Designing a minibinder against a nucleotidyltransferase domain-containing protein

Target sequence: MFQTFCSVISHKLTMKTISRSNIKEQVSFFAQKHKEIIAVYLFGSIATGRNKLDSDIDIAIMVNIKVSGLTRIAWETRLSELTGKDVDLIIFGQSGALLRHQILKYGKLLYEKDFHDRVEQEVRARTEYLDTRCLYQKLAA

Starting binder sequence: DEDRVRKEFLIYELDRMEIKYSRRWRRAVRRGDPNAESLREKLMIYIALHDAALDGRLPIEEIIKLMKELQ

In silico complex, binder last:
Amino acid sequence: MFQTFCSVISHKLTMKTISRSNIKEQVSFFAQKHKEIIAVYLFGSIATGRNKLDSDIDIAIMVNIKVSGLTRIAWETRLSELTGKDVDLIIFGQSGALLRHQILKYGKLLYEKDFHDRVEQEVRARTEYLDTRCLYQKLAA
Amino acid sequence: DEDRVRKEFLIYELDRMEIKYSRRWRRAVRRGDPNAESLREKLMIYIALHDAALDGRLPIEEIIKLMKELQ
């Protein structure tokens, strides 16, 4: 009873000082077991330092093959188990251009397996964003 | 190219809906909420629509129509 109570208090205090290095280690452990994962980004409030105690973790996974939505949900569940927090997971290359731009602009790289493939996908995402922005401006005029 | 902009908005909305219902479903399961199965069913439909949009298996307009019927 007393040890269980102390464990709960210790866990709550640890959650108040969530560090990106703890999340980085947990994400890297997960990503190393999946050949298709070439990079992982942290984004959202935790990446910008504006997180609250129980903030969700926003994670984007960059892959070299297409990943089904069911696989994405399974990975989201596993990462939530590993981190002890709610994880919102997206597949970088399968998301929209605006979201990819926000991830590249405000996110933090947590894991990288392949530097060249990651950079190639980042360049493509930035080009697609610029093209999409031009279309938005044309339609808004 | 207006179709390209509409596809971008569709993918954005599908991302948002999947995050929304995945989060709701996970929380409902943890709480033993009887609505967990209904949330799971909606989540699976959004997943299927997102996969269809990415694969080009359905026209963009058909997916938009189906999303409106879900909401």
């Amino acid at each position: 009873m007393f040890q269980t109570f102390c464990s709960v208090i210790s866990h709550k205090l640890t959650m108040k000082t969530i560090s990106r290095s703890n999340i980085k280690e947990q994400v890297s452990f997960f990503a190393q077991k999946h050949k298709e994962i070439i990079a992982v980004y942290l984004f959202g409030s935790i990446a910008t330092g504006r997180n609250k105690l129980d903030s969700d973790i926003d994670i984007a996974i960059m892959v070299n093959i297409k990943v089904s939505g069911l696989t994405r949900i399974a990975w989201e569940t596993r990462l939530s188990e590993l981190t002890g927090k709610d994880v919102d997971l997206i597949i970088f290359g399968q998301s929209g251009a605006l979201l990819r731009h926000q991830i590249l602009k405000y996110g933090k790289l947590l894991y990288e397996k392949d530097f060249h493939d990651r950079v190639e996908q980042e360049v493509r995402a930035r080009t697609e964003y610029l093209d999409t922005r031009c279309l938005y401006q044309k339609l808004a005029a | 190219d207006e179709d390209r902009v509409r596809k971008e908005f569709l993918i954005y909305e599908l991302d948002r809906m999947e995050i929304k219902y995945s989060r709701r479903w996970r929380r409902a399961v943890r709480r033993g909420d009887p609505n967990a199965e209904s949330l799971r069913e909606k989540l699976m439909i959004y997943i299927a629509l997102h996969d269809a949009a990415l694969d080009g298996r359905l026209p963009i307009e058909e997916i938009i129509k189906l999303m409106k019927e879900l909401q």

All structures and binding outcomes here are computed predictions, with no measurement behind them.

1. In the starting binder, the first parent, R26 forms salt bridges with target E76, D86 and D88 and a hydrogen bond to the backbone of target V87. What happens with R to Q at position 26? Prediction: The variant is expected to bind far more weakly. The binder cannot be placed reliably, so its new contacts are unknown. Glutamine is shorter and neutral, and probably cannot replace a positive charge among these acids.

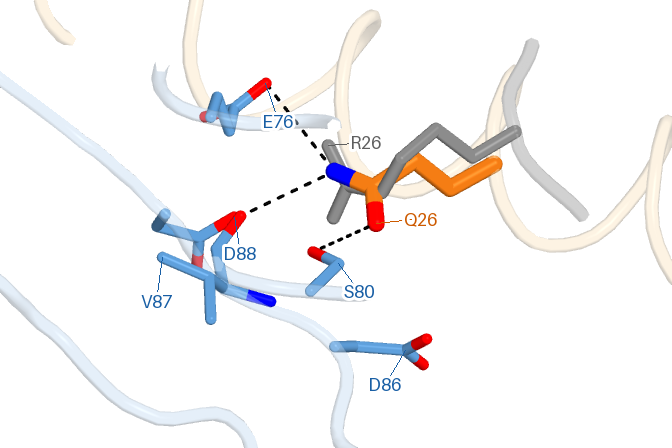
R to Q at position 26, with the old side chain gray, the new one orange and target residues, including E76, D86 and D88, blue. In every panel, a dashed line is a polar contact in that particular model; the discussion ignores those that don't recur across predictions.

2. Binder F9 grazes target Y136, R26 engages the target's acidic cluster, and L54 rests on target Q94. What follows from F to I at position 9, R to I at position 26 and L to M at position 54? Prediction: A large predicted loss, with no trustworthy bound structure. Removing R26 was damaging by itself and could account for this, leaving the other changes unjudged.

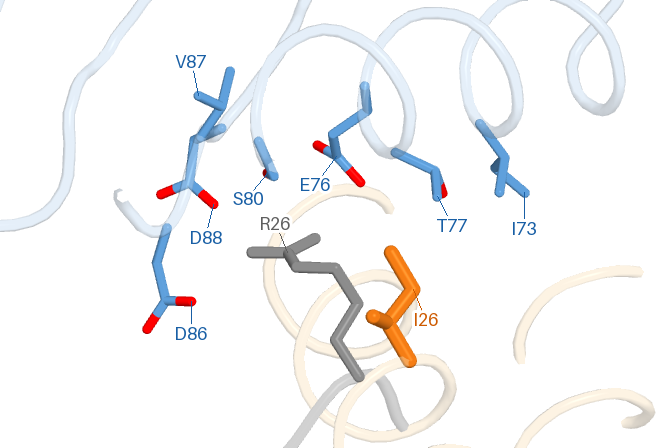
R to I at position 26, with target residues including E76, D86, V87 and D88.

3. Binder R23 lies against target D56 and pairs with the charges of D56 and D88. How does R to Y at position 23 fare? Prediction: It is expected to reduce affinity sharply. No dependable binding arrangement emerges. The target's aspartates likely need a flexible, positive partner here, and tyrosine offers a neutral ring.

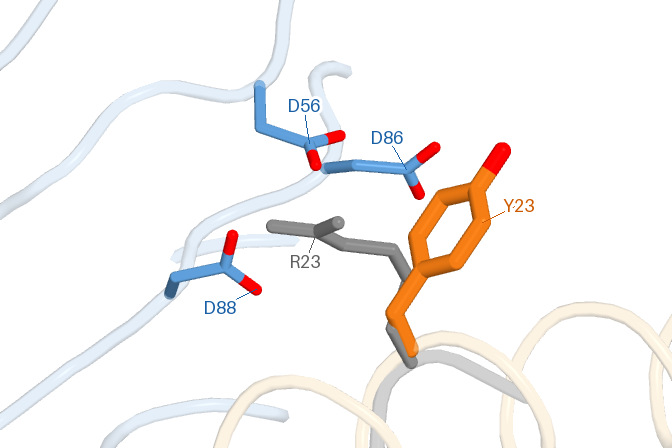
R to Y at position 23, with target D56, D86 and D88.

4. Binder E8 hydrogen-bonds to the backbone of target A97 and touches T132. What does E to R at position 8 do? Prediction: It is predicted to diminish binding. R8 only brushes target E128. Binder V5 loses target Y136 and L139, although binder Y12, I19 and S22 find new contacts. A backbone amide can anchor a carboxylate, and losing that anchor probably shifts the first helix.

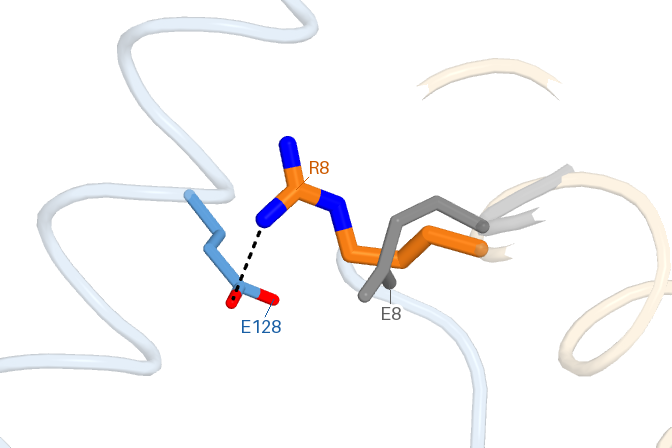
E to R at position 8 near target E128, with the parent overlaid on the variant's pose.

5. Binder R4 makes glancing contact with target D131, T132 and L135. What comes of R to H at position 4? Prediction: Modelled affinity is about the same, and the parent stays. H4 hydrogen-bonds to target T132 and leans on L135, but these contacts apparently add little.

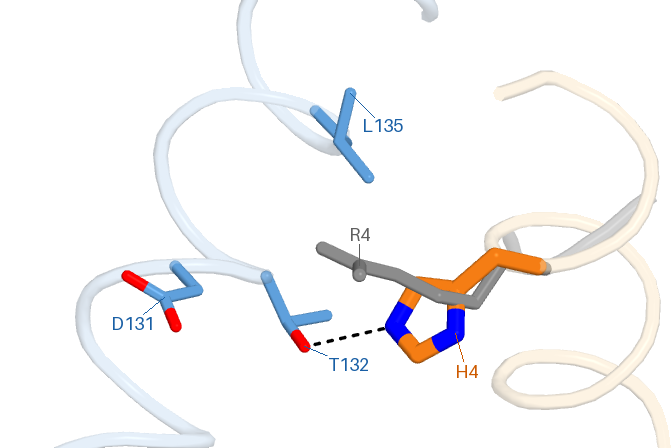
R to H at position 4, with target D131, T132 and L135.

6. Binder D15, in the first helix, sits against S95 in a target loop. How does D to Q at position 15 compare? Prediction: The variant is predicted to bind more tightly and becomes the parent. Q15 keeps the contact with target S95 and adds a hydrogen bond to it. The longer, neutral amide can donate as well as accept hydrogen bonds, which probably suits this loop.

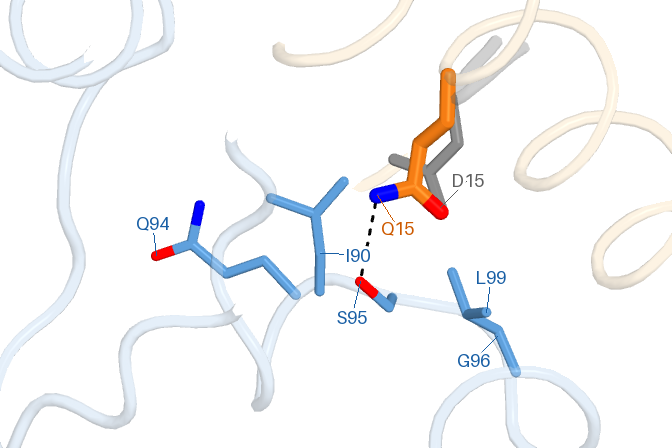
D to Q at position 15, with target residues including Q94, S95 and G96.

7. Binder E8 now touches target G96 and bonds to the A97 backbone, while L43, in the second helix, rests on target I73. What results from E to D at position 8 with L to Y at position 43? Prediction: A predicted gain, and both changes are carried forward. D8 keeps the A97 bond and contacts target T132, while Y43 hydrogen-bonds to target R72 and E76. Binder F9, Q15 and R23 gain interactions with target Y136, G96 and D58, respectively, though binder S22 loses its bond to E76. The shorter acid may seat the helix better, and the hydroxyl reaches polar partners, but neither effect is isolated.

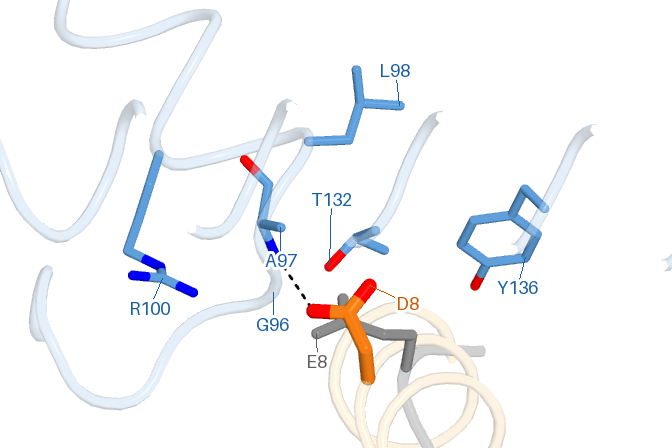
E to D at position 8, with target residues including G96, A97 and T132.

8. Binder E2 contacts target L139, R4 skims the same target helix, and V5 nestles against target L135, Y136 and L139. What about E to L at position 2, R to A at position 4 and V to A at position 5? Prediction: Little change in expected affinity, so the parent remains. L2 still meets L139, A4 has no lasting partner, and A5 reaches only L135. This end of the binder seems tolerant, though opposing effects could cancel.

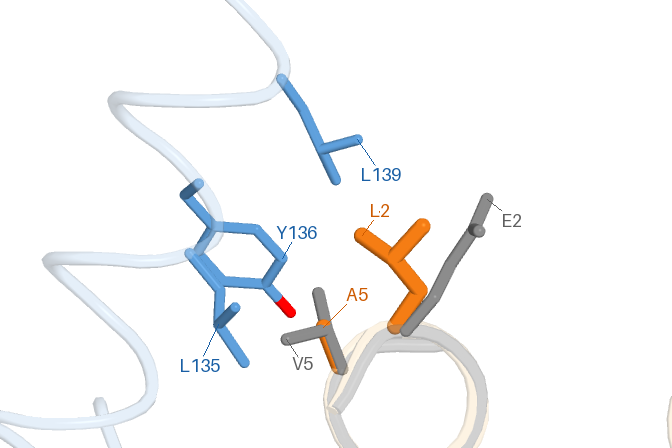
V to A at position 5 and E to L at position 2, with target L135, Y136 and L139.

9. Binder D8 contacts target A97 and T132, Q15 bonds to target S95 and G96, and S38 has no regular partner. What follows from D to S at position 8, Q to N at position 15 and S to A at position 38? Prediction: Together they are expected to reduce affinity. S8 keeps the A97 bond but loses T132. N15 keeps the G96 bond and touches target L99, but no longer bonds to S95. Lost charge at position 8 or shorter reach at position 15 could be responsible.

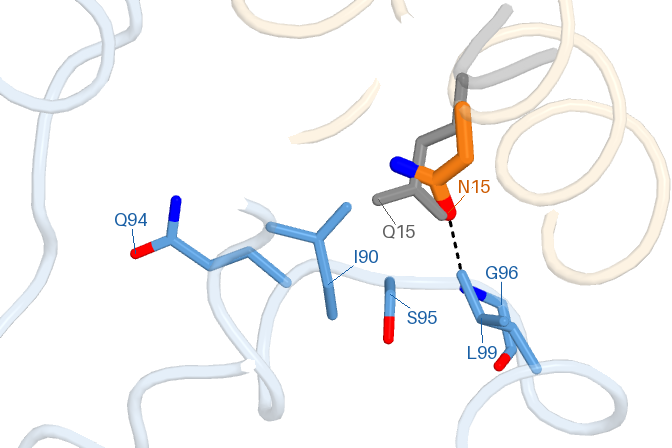
Q to N at position 15, with target residues including S95, G96 and L99.

10. Binder D8 bonds to the target A97 backbone, R30 forms a salt bridge with target D86, and L54 touches target Q94. How do D to N at position 8, R to Y at position 30 and L to Q at position 54 fare? Prediction: The variant is predicted to bind much more weakly. N8 and Q54 retain those partners, but Y30 has no persistent contact, and binder V5 and F9 lose their hold on target Y136. The missing salt bridge is a plausible cause, though neutralizing position 8 may also matter.

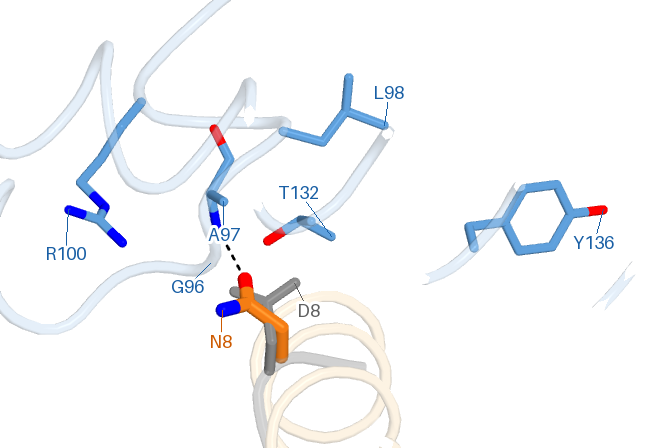
D to N at position 8, with target residues including A97, T132 and Y136.

11. Binder R4 lightly meets the target helix around T132, I11 lies on target S95, and Q15 bonds to target S95 and G96. What happens with R to M at position 4, I to F at position 11 and Q to L at position 15? Prediction: A large predicted loss. M4 and F11 make only faint contact, while L15 trades the hydrogen bonds for nonpolar contact with target I90 and L99. The loop probably prefers a polar partner, although the bulky F11 may share the blame.

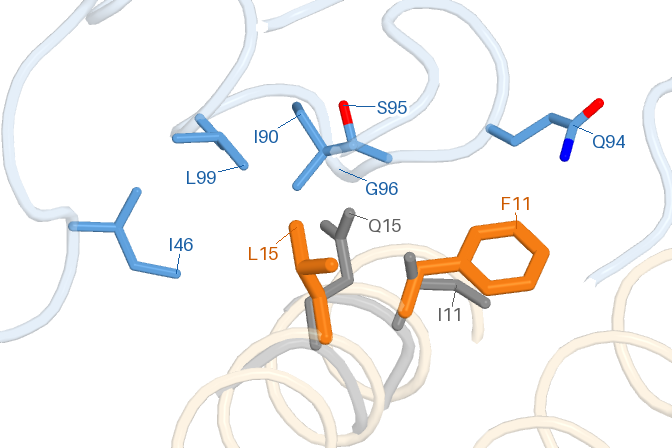
Q to L at position 15 and I to F at position 11, with target residues including I90, S95, G96 and L99.

12. Binder M44 leans on target I73. What is the effect of M to F at position 44? Prediction: Computed binding is essentially unchanged, and M44 stays. F44 meets the same isoleucine, suggesting that either nonpolar side chain serves. The backbone bond from binder F9 to target Y136 disappears at no evident cost.

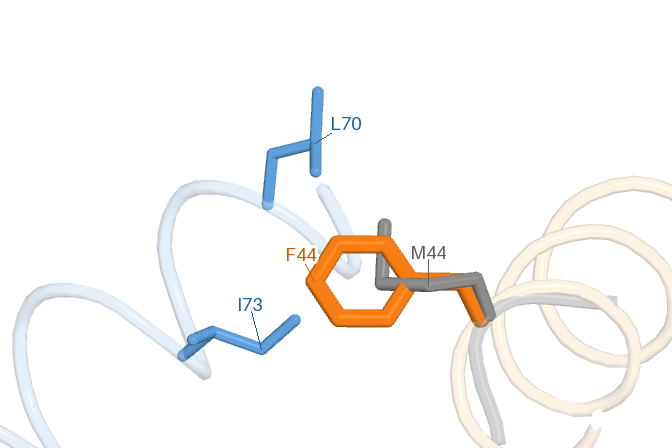
M to F at position 44, with target L70 and I73.

13. Binder D1, at the tip of the chain, grazes target L135. What does D to S at position 1 do? Prediction: Expected affinity holds level, and the parent is kept. S1 touches L135 just as lightly, so this position probably contributes little.

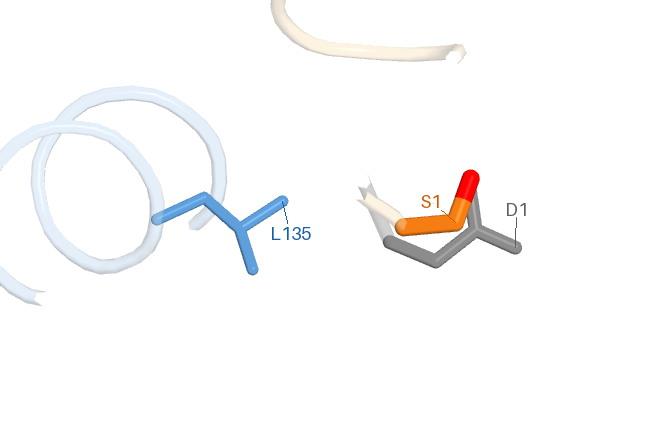
D to S at position 1, with target L135.

14. Binder D8 and Q15 hydrogen-bond along the target stretch from S95 to A97. What results from D to I at position 8 with Q to L at position 15? Prediction: The pair is predicted to diminish binding greatly, and the modelled complex is too uncertain to assign contacts. Neither new side chain can hydrogen-bond, which likely leaves the target's polar groups without partners.

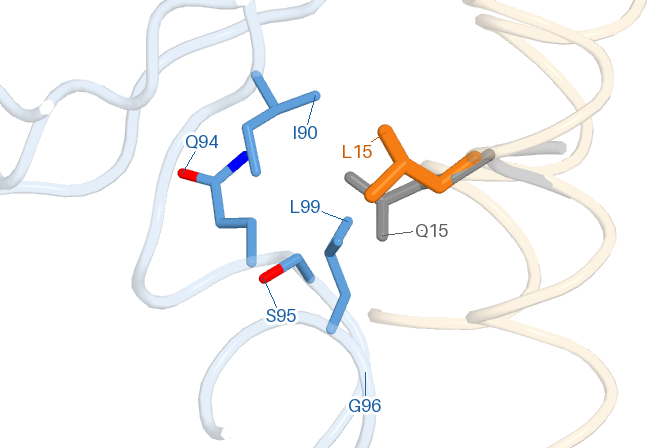
Q to L at position 15, with target residues including I90, S95 and G96.

15. Binder S22 scarcely reaches target E76, I47 sits on target G69 and I73, and A53 has no consistent contact. How do S to K at position 22, I to V at position 47 and A to L at position 53 compare with the parent? Prediction: They are expected to enhance affinity, and the variant becomes the parent. K22 forms salt bridges with target E76 and D88, despite lying near the positive target R72. V47 keeps the same partners and L53 gains none. Binder R26 gives up salt bridges to target D56 and D86 while bonding to the V87 backbone, Y43 loses its bond to target E76, and the L54 backbone bonds to target K66. Added positive charge at the acidic cluster is the likeliest explanation, but the lysine is not tested alone.

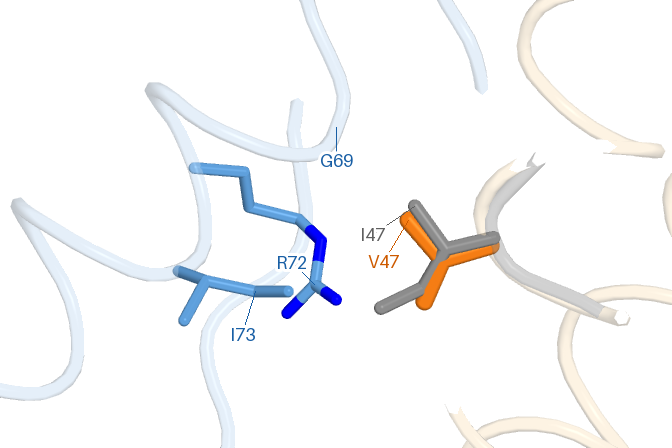
I to V at position 47, with target G69, R72 and I73.

16. Binder F9 hydrogen-bonds through its backbone to target Y136. What comes of F to A at position 9? Prediction: No appreciable shift in modelled affinity, so F9 is retained. A9 only brushes Y136, suggesting that neither the ring nor that bond is essential.

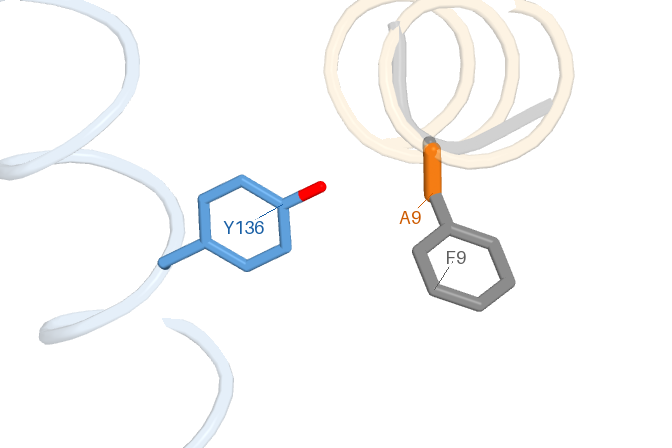
F to A at position 9, with target Y136.

17. Binder H50 hydrogen-bonds to the backbone of target Q94. How does H to F at position 50 fare? Prediction: The variant is expected to bind about as well as the parent, which stays. F50 skims target R72 and Q94. Target R72 loses its bond to binder Y43 but also its closeness to binder K22, so eased repulsion may offset the lost bonds.

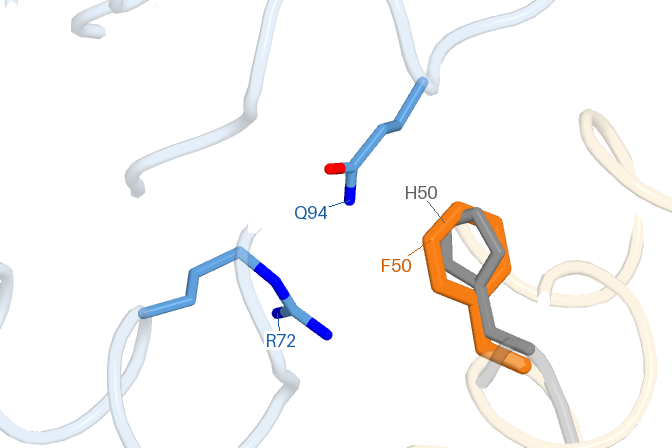
H to F at position 50, with target R72 and Q94.

18. Binder Y43 bonds to target R72 and touches I73, while V47 fits against target G69 and I73. What follows from Y to R at position 43 with V to Y at position 47? Prediction: A steep predicted loss. R43 pairs with target E76 but sits near the like charge of target R72, and Y47 extends onto target L70. Binder R26 loses its links to target E76 and V87 while regaining a bridge to D86. R43 may compete with R26, or the tyrosine may be too large for this helix contact.

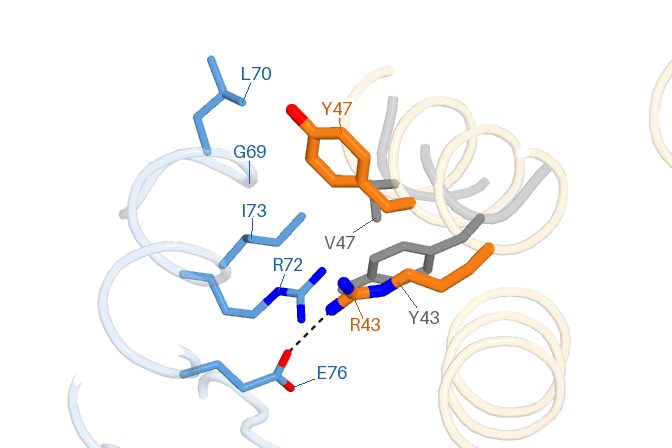
V to Y at position 47 and Y to R at position 43, with target G69, L70, R72, I73 and E76.

19. Binder L54 rests on target Q94 and bonds through its backbone to target K66. What does L to P at position 54 do? Prediction: It is expected to reduce affinity. P54 keeps neither contact, and binder Y43 loses target R72 and I73. Proline lacks the amide hydrogen that a helix uses, so it probably distorts the second helix.

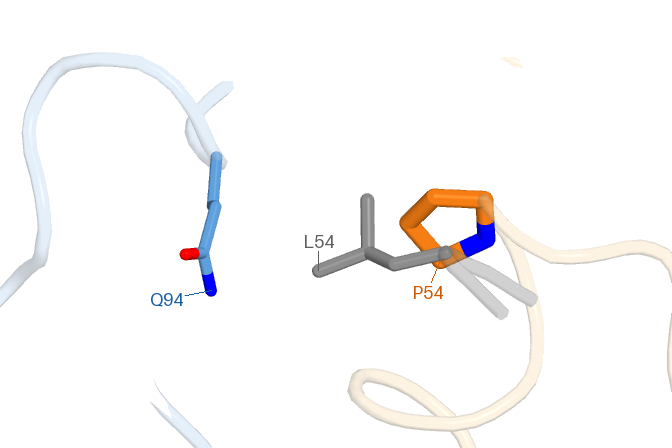
L to P at position 54, with target Q94.

The best design overall is variant 15, predicted to bind far more tightly than the starting binder. It carries E to D at position 8, D to Q at position 15, S to K at position 22, L to Y at position 43, I to V at position 47 and A to L at position 53.

Final binder sequence: DEDRVRKDFLIYELQRMEIKYKRRWRRAVRRGDPNAESLREKYMIYVALHDALLDGRLPIEEIIKLMKELQ

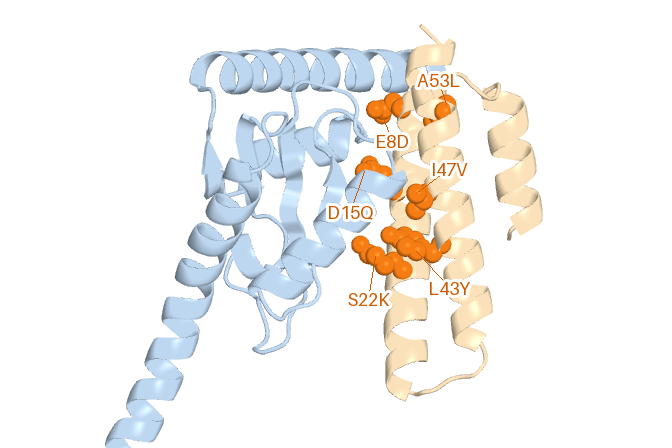
The final complex, with the target pale blue, the binder pale orange and side chains that differ from the start as orange spheres.

The predictions favor a binder whose first helix presents long, positive side chains to target D56, E76, D86 and D88. The evidence is clearest for binder R23 and R26, where a single neutral replacement brings a large predicted loss. Binder K22 and R30 fit the pattern, though their support comes from combined changes. Along the same helix, the predictions favor polar partners for target S95 to A97: glutamine at position 15 and an acid at position 8. Arginine at position 8 is disfavored, as are the combinations that put a nonpolar residue at either site.

On the second helix, the favored design has tyrosine at position 43 and modest nonpolar side chains at positions 44 and 47 facing target I73, with room for phenylalanine at 44. The predictions argue against pairing arginine at 43 with tyrosine at 47, and against proline at 54. Binder positions 1, 2, 4, 5, 9 and 50 tolerate the changes tried, so predicted affinity appears to rest mainly on matching the acidic cluster, satisfying the polar groups around target S95 to A97, and keeping the helices intact.